Antibody mutants against a DUF1871 domain-containing protein from Bacillales

Target sequence: MNTAEMNTQLVLLLKKWDPFKVGPNHYDTEIADVIQATHSTEDSKHLAGAIQHIYEFSFEEFIPFIHCEVIAEKLLHIKNQASCSL

Starting antibody Fv: VH: QVQLVQSGAEVKETGESLNISCKVSGNVPTRFSVSWVRQMPGNGLEWMGRIQLEHSITNYRPSFQGHVTISADKSTSTAYLQWRSLKASDTAMYYCARLRVEVFPGQIRFTPDGIWGQGTMVTVSS VL: EIVMTQSPLTLPVTPGAPASISCRSSQSVEDYFGINYLDWYLQKPGQSPQLLIYLASYRDSGVPDRFSGSGSGTDFTLKISRVEAEDVGVYYCMQRHEGFDFGQGTRLEIK

The site spans target helix residues, including Glu30, Lys45, His46 and His53 to Phe59, and the loop residues Phe20, Val22, His26 and Glu60 to Phe62. Antibody residues are marked HC (heavy chain) or LC (light chain) and numbered sequentially along each chain; unmarked residues are the target's. All structures and outcomes here come from computation, and none is measured. Each mutant is made from, and compared with, the best design so far, called the parent sequence.

1. Problem: Do HC Ser33Thr, Arg50Tyr and Phe104Pro make the antibody bind better? Solution: No, predicted binding is worse. HC Tyr50, in CDR-H2, hydrogen-bonds to Glu61 and touches Phe62, but lacks arginine's salt bridge to Glu61 and bond to the Glu60 backbone. HC Thr33 still bonds to Glu60, and HC Pro104 still meets Phe57. HC Arg100 also loses its Glu60 salt bridge, so weaker charge pairing is a plausible cause.

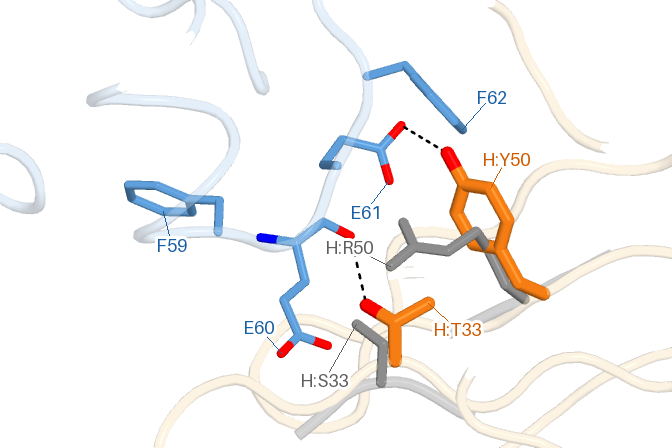
HC Ser33Thr and Arg50Tyr near Phe59 to Phe62, with old side chains gray, new ones orange and target residues blue. Throughout, dashed lines are the polar contacts of just the one model drawn; the text follows the consensus of the predictions, so the two can differ.

2. Problem: Determine whether the mutant with HC Arg31Lys, HC Val101Ile and LC Asp31Pro retains, exceeds or falls short of the parent's binding. Solution: It is predicted to fall far short. In the parent, HC Arg31 (CDR-H1) engages Glu30, Ser58 and Phe59, HC Val101 (CDR-H3) nestles against Glu56 and Glu60 to Phe62, and LC Asp31 (CDR-L1) hydrogen-bonds to His53. The mutant cannot be placed reliably on the target, so the responsible mutation is unknown.

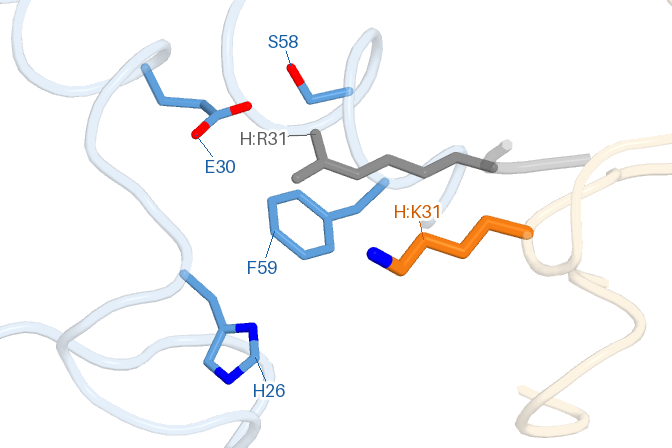
HC Arg31Lys beside His26, Glu30, Ser58 and Phe59.

3. Problem: Does the antibody bind better with HC Ile57Leu and Glu102Ala? Solution: Yes, better in the model. HC Leu57 keeps Phe20 and Glu61 while releasing Val22. HC Ala102 gives up a hydrogen bond to His53 and contact with Phe57, but no longer holds a negative charge beside Glu56. Relief of that repulsion may explain the gain, though neither mutation is tested alone. Both enter the parent sequence.

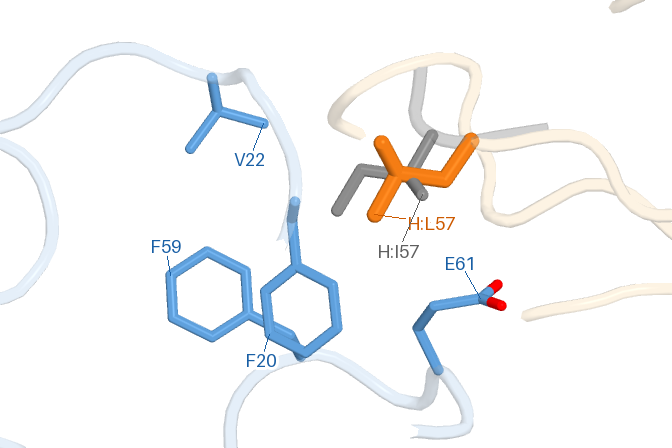
HC Ile57Leu among Phe20, Val22, Phe59 and Glu61.

4. Problem: Tell whether HC Leu57His, Arg98Lys and Leu99Asn leave binding better or worse. Solution: Far worse, by prediction. The parent's HC Leu57 rests on Phe20 and Glu61, HC Arg98 pairs with Glu60, and HC Leu99 only grazes Glu60. Lysine keeps the charge but has less reach, and histidine is more polar than leucine. Either could matter, but no trustworthy complex emerges to settle it.

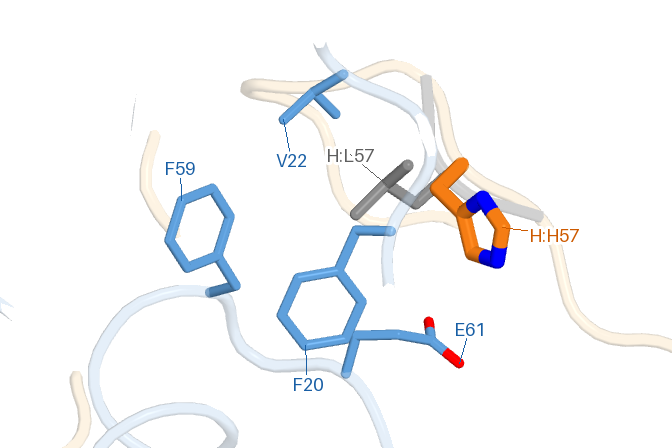
HC Leu57His, laid onto the parent's pose, near Phe20, Val22, Phe59 and Glu61.

5. Problem: Do HC Ser33Thr, HC Arg100Ser and LC Tyr32Asn compromise recognition of the target? Solution: Yes, predicted recognition suffers severely. HC Thr33 loses serine's hydrogen bond to Glu60, and LC Asn32 touches Phe65 instead of Lys45. HC Arg100 only brushes Glu60 in this parent, but serine removes its charge and makes no lasting contact. HC Arg31 also drops a bond to Ser58. These losses may add up.

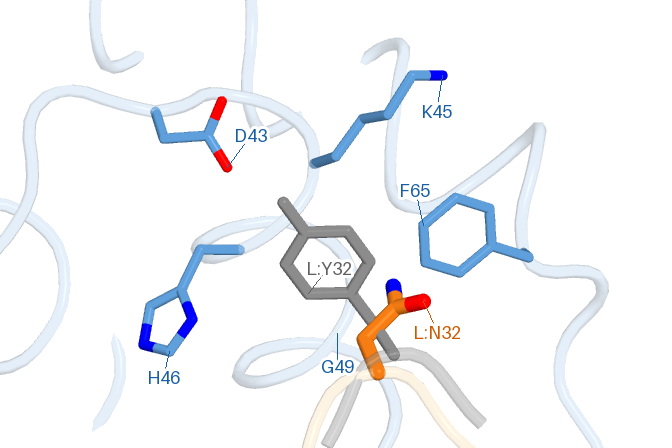
LC Tyr32Asn with Asp43, Lys45, His46, Gly49 and Phe65.

6. Problem: Can you tell whether HC Arg50Lys, HC Leu57Gly and LC Phe100Trp improve or worsen binding? Solution: They greatly worsen modelled binding. HC Lys50 keeps the Glu60 backbone bond but misses the Glu61 salt bridge. HC Gly57 has no side chain to cover Phe20, and LC Trp100 (CDR-L3) leaves Phe62, which LC Glu98 now touches. HC Arg31 and HC Gln52 also lose bonds to Ser58 and Phe59, suggesting a widely loosened interface.

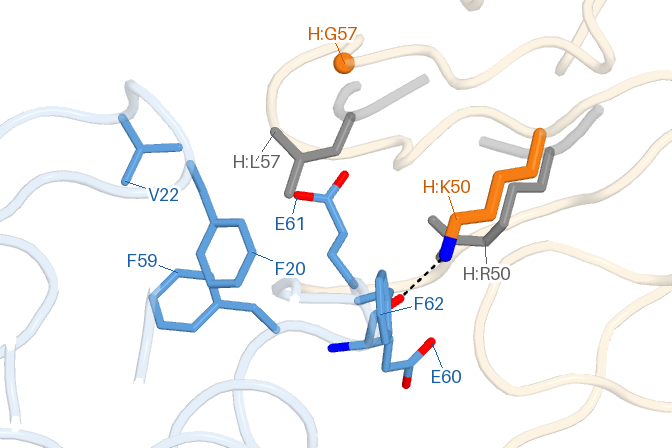
HC Arg50Lys and Leu57Gly with Phe20, Val22 and Phe59 to Phe62.

7. Problem: Do HC His55Phe, LC Asp31Asn and LC Tyr32Ile make the antibody bind better? Solution: Yes, predicted binding goes up. HC Phe55, in CDR-H2, keeps Val22 and Phe59 and also reaches His26. LC Ile32 keeps Lys45 and adds Phe65. LC Asn31 loses the hydrogen bond to His53, a cost that the added nonpolar contact may outweigh. All three mutations join the parent sequence.

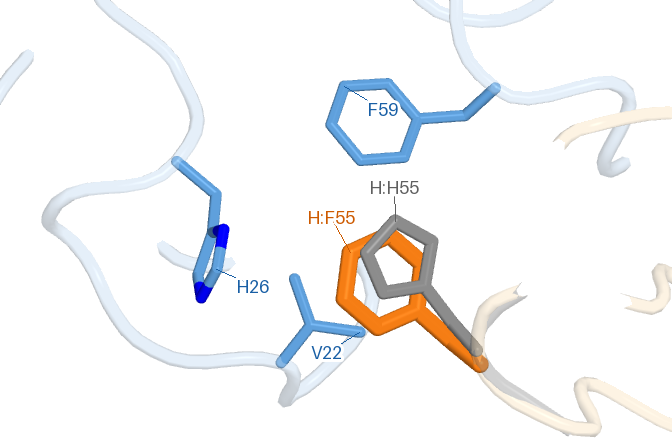
HC His55Phe beside Val22, His26 and Phe59.

8. Problem: Determine whether the mutant with HC Ser33Thr, HC Val101Leu and LC Phe100Asn retains, exceeds or falls short of the parent's binding. Solution: It falls short in the prediction. HC Thr33 still bonds to Glu60, but HC Leu101 trades Glu56 and Glu60 for Glu61, and LC Asn100 abandons Phe62. HC Arg50 loses its Glu60 backbone bond too. Leucine may fit valine's space poorly, and asparagine offers little to an aromatic ring.

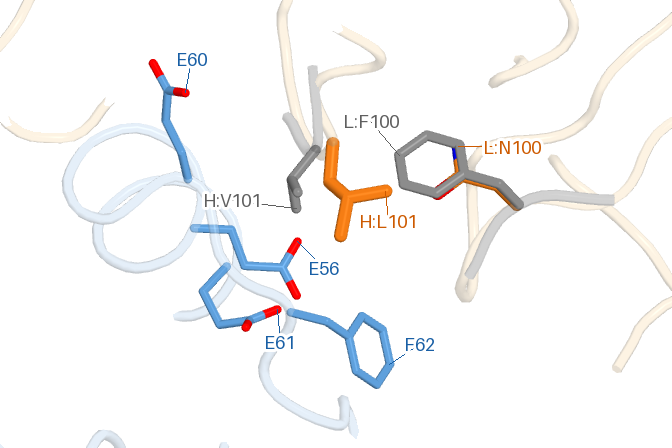
HC Val101Leu and LC Phe100Asn with Glu56, Glu60, Glu61 and Phe62.

9. Problem: Does the antibody bind better with HC Arg31Tyr, Gln52Lys and Phe55Trp? Solution: No, it is expected to bind far worse. HC Tyr31 lies against Ser58 and Phe59 without arginine's Glu30 salt bridge or Ser58 hydrogen bonds. HC Trp55 loses His26, and neighbouring HC Leu57 leaves Phe20. HC Lys52 keeps the Phe59 backbone bond and adds one to Glu60, apparently too little compensation.

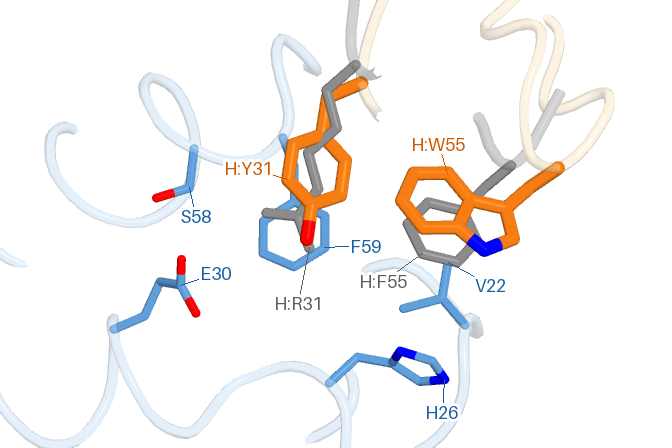
HC Arg31Tyr and Phe55Trp with Val22, His26, Glu30, Ser58 and Phe59.

10. Problem: Tell whether HC Arg100Tyr and LC Gly99Ile leave binding better or worse. Solution: Worse, as computed. In this parent, HC Arg100 lies against Phe57 and forms a salt bridge with Glu60, whereas neutral tyrosine merely skims Glu60. LC Ile99 is as marginal at Phe62 as glycine is. Losing arginine is the likelier cause, although replacing glycine could also strain CDR-L3.

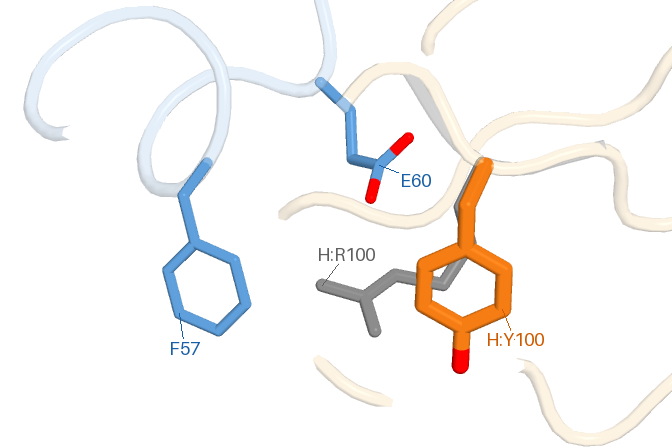
HC Arg100Tyr beside Phe57 and Glu60.

11. Problem: Do HC Phe55Leu, HC Leu57Phe and LC Arg96Tyr compromise recognition? Solution: Yes, modelled recognition is badly compromised. HC Leu55 retains only Phe59, losing Val22 and His26, though HC Phe57 picks up Val22. LC Tyr96 loses arginine's faint contact with Phe62. Farther away, HC Arg100 loses its Glu60 salt bridge and HC Val101 leaves Glu56 and Phe62, suggesting that CDR-H3 sits less well.

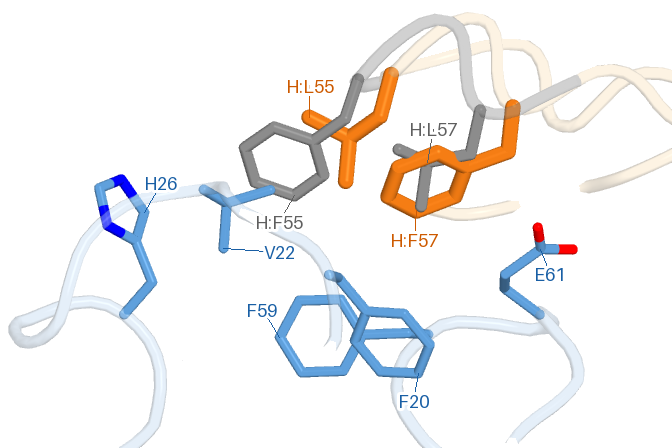
HC Leu57Phe and Phe55Leu with Phe20, Val22, His26, Phe59 and Glu61.

12. Problem: Can you tell whether HC Ser33Arg, HC Gln107Tyr and LC Gly99Trp improve or worsen binding? Solution: They worsen predicted binding sharply. In the parent, HC Ser33 bonds to Glu60, HC Gln107 touches Phe57, and LC Gly99 lies just within reach of Phe62. Every replacement is bulkier, so crowding is plausible, but the modelled complex is too uncertain to show it.

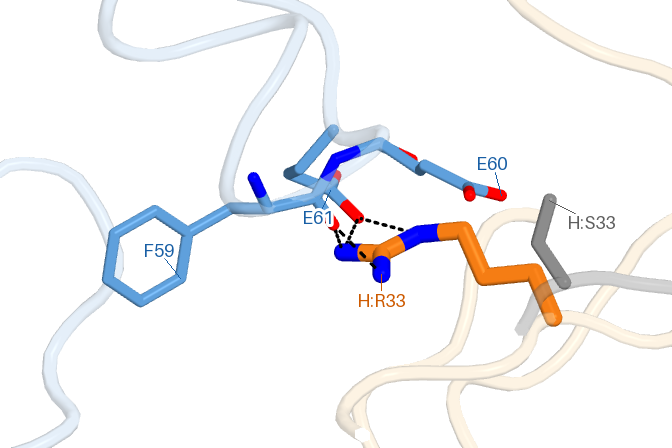
HC Ser33Arg near Phe59, Glu60 and Glu61.

13. Problem: Do HC Leu99Phe and Phe104Pro make the antibody bind better? Solution: No, predicted binding stays about the same. HC Phe104 rests on His53 in this parent. Proline instead meets Phe57 and bonds to His53 through its backbone, while HC Pro105 moves against His53. HC Phe99 hardly reaches Glu60. CDR-H3 seems to exchange comparable contacts, and the parent sequence stays unchanged.

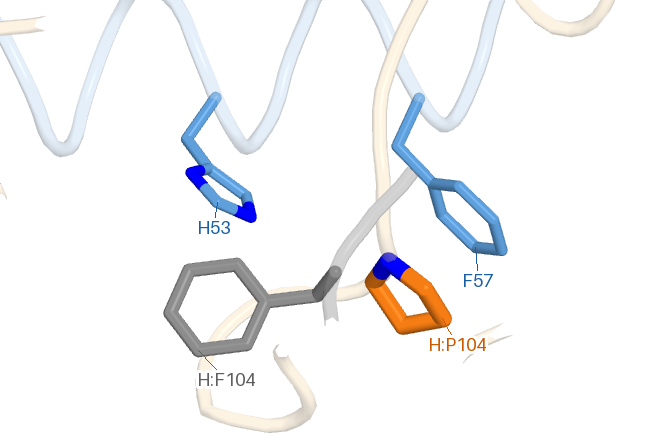
HC Phe104Pro with His53 and Phe57, the parent laid onto the mutant's pose.

14. Problem: Determine whether the mutant with HC Leu57Ile, LC Ile32Tyr and LC Phe100Tyr retains, exceeds or falls short of the parent's binding. Solution: Its computed binding falls short. HC Ile57 exchanges Phe20 for Val22. LC Tyr32 gains His46 and a hydrogen bond to Asp43 but loses Phe65, while LC Tyr100 stays on Phe62. Covering Phe20 and Phe65 may be worth more, though the contacts give no clear explanation.

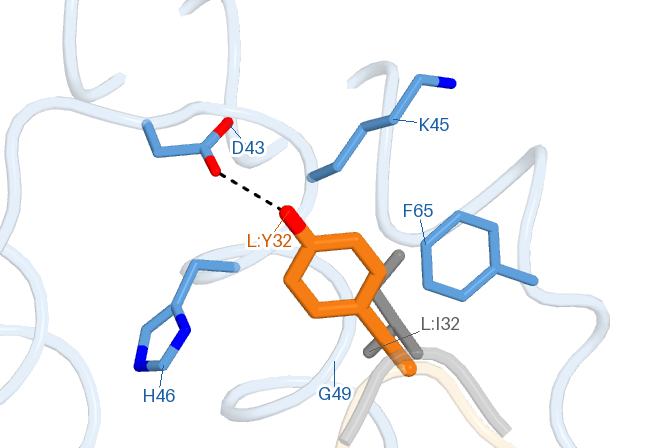
LC Ile32Tyr with Asp43, Lys45, His46, Gly49 and Phe65.

15. Problem: Does the antibody bind better with HC Ser33Gly, HC Phe104Pro and LC Asn31Asp? Solution: Yes, the prediction is better. LC Asp31 restores the hydrogen bond to His53. HC Pro104 meets Phe57 in place of His53, HC Pro105 gains Ile54, and HC Phe110 gains Phe57. HC Gly33 forfeits serine's bond to Glu60. A closer fit along the helix may be responsible, but proline also appears in mutants 1 and 13 without a gain, so it cannot take sole credit. All three enter the parent sequence.

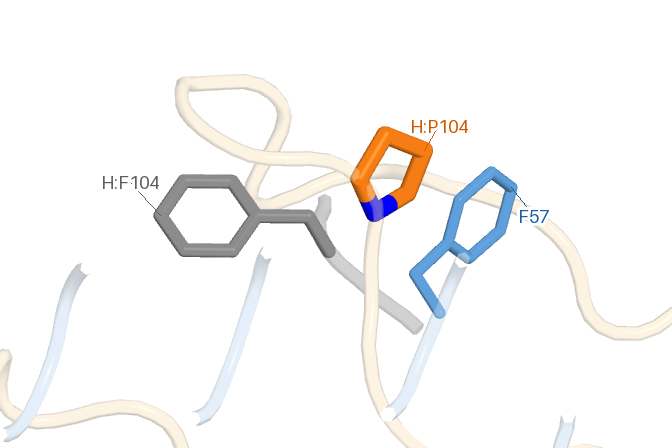
HC Phe104Pro beside Phe57, the parent laid onto the mutant's pose.

16. Problem: Tell whether HC Arg50Asn and LC Phe100Leu leave binding better or worse. Solution: Worse, according to the model. HC Asn50 hydrogen-bonds to Glu61 but loses the salt bridge and the Glu60 backbone bond, while LC Leu100 still touches Phe62. As with tyrosine and lysine at HC position 50, the missing salt bridge is a likely contributor.

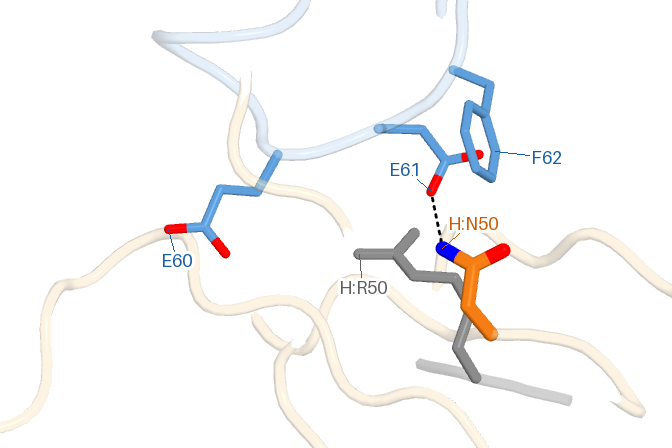
HC Arg50Asn near Glu60, Glu61 and Phe62.

Mutant 15 is the best design overall, with a confidently modelled interface and predicted binding far better than the start. It carries HC Ser33Gly, His55Phe, Ile57Leu, Glu102Ala and Phe104Pro, plus LC Tyr32Ile.

Final sequence: VH: QVQLVQSGAEVKETGESLNISCKVSGNVPTRFGVSWVRQMPGNGLEWMGRIQLEFSLTNYRPSFQGHVTISADKSTSTAYLQWRSLKASDTAMYYCARLRVAVPPGQIRFTPDGIWGQGTMVTVSS VL: EIVMTQSPLTLPVTPGAPASISCRSSQSVEDIFGINYLDWYLQKPGQSPQLLIYLASYRDSGVPDRFSGSGSGTDFTLKISRVEAEDVGVYYCMQRHEGFDFGQGTRLEIK

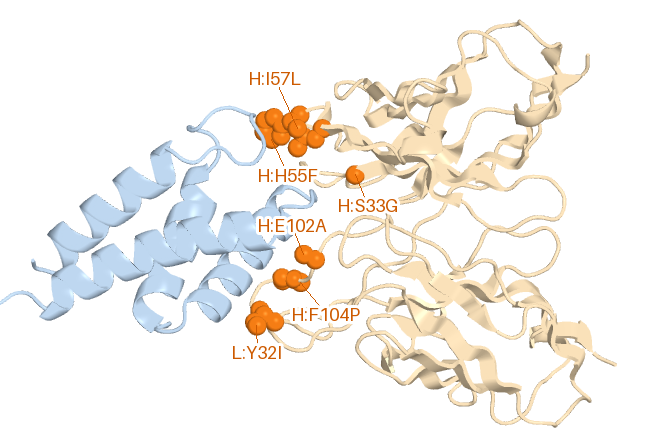
The final complex, with the target pale blue, the antibody pale orange and side chains that differ from the start as orange spheres.

What does this target want from a binder? Because mutations come in groups, preferences at single positions are inferences. The predictions favor arginines facing its glutamates: HC Arg31 at Glu30, HC Arg50 at Glu61, and HC Arg98 and HC Arg100 at Glu60. HC Gln52 adds a bond to the Phe59 backbone.

Around these, the predictions favor well-fitted nonpolar side chains: HC Phe55 on Val22, His26 and Phe59, HC Leu57 on Phe20, HC Val101 and LC Phe100 on Phe62, and LC Ile32 on Lys45. Along the helix, the best design sets HC Ala102, HC Pro104, HC Pro105, HC Phe110 and LC Phe33 against the surface, with LC Asp31 and LC Tyr37 bonding to His53.

The predictions argue against an acid beside Glu56, replacing those arginines (even with lysine, where tried), enlarging HC positions 33 or 101, and stripping nonpolar cover from Phe20 or Phe62.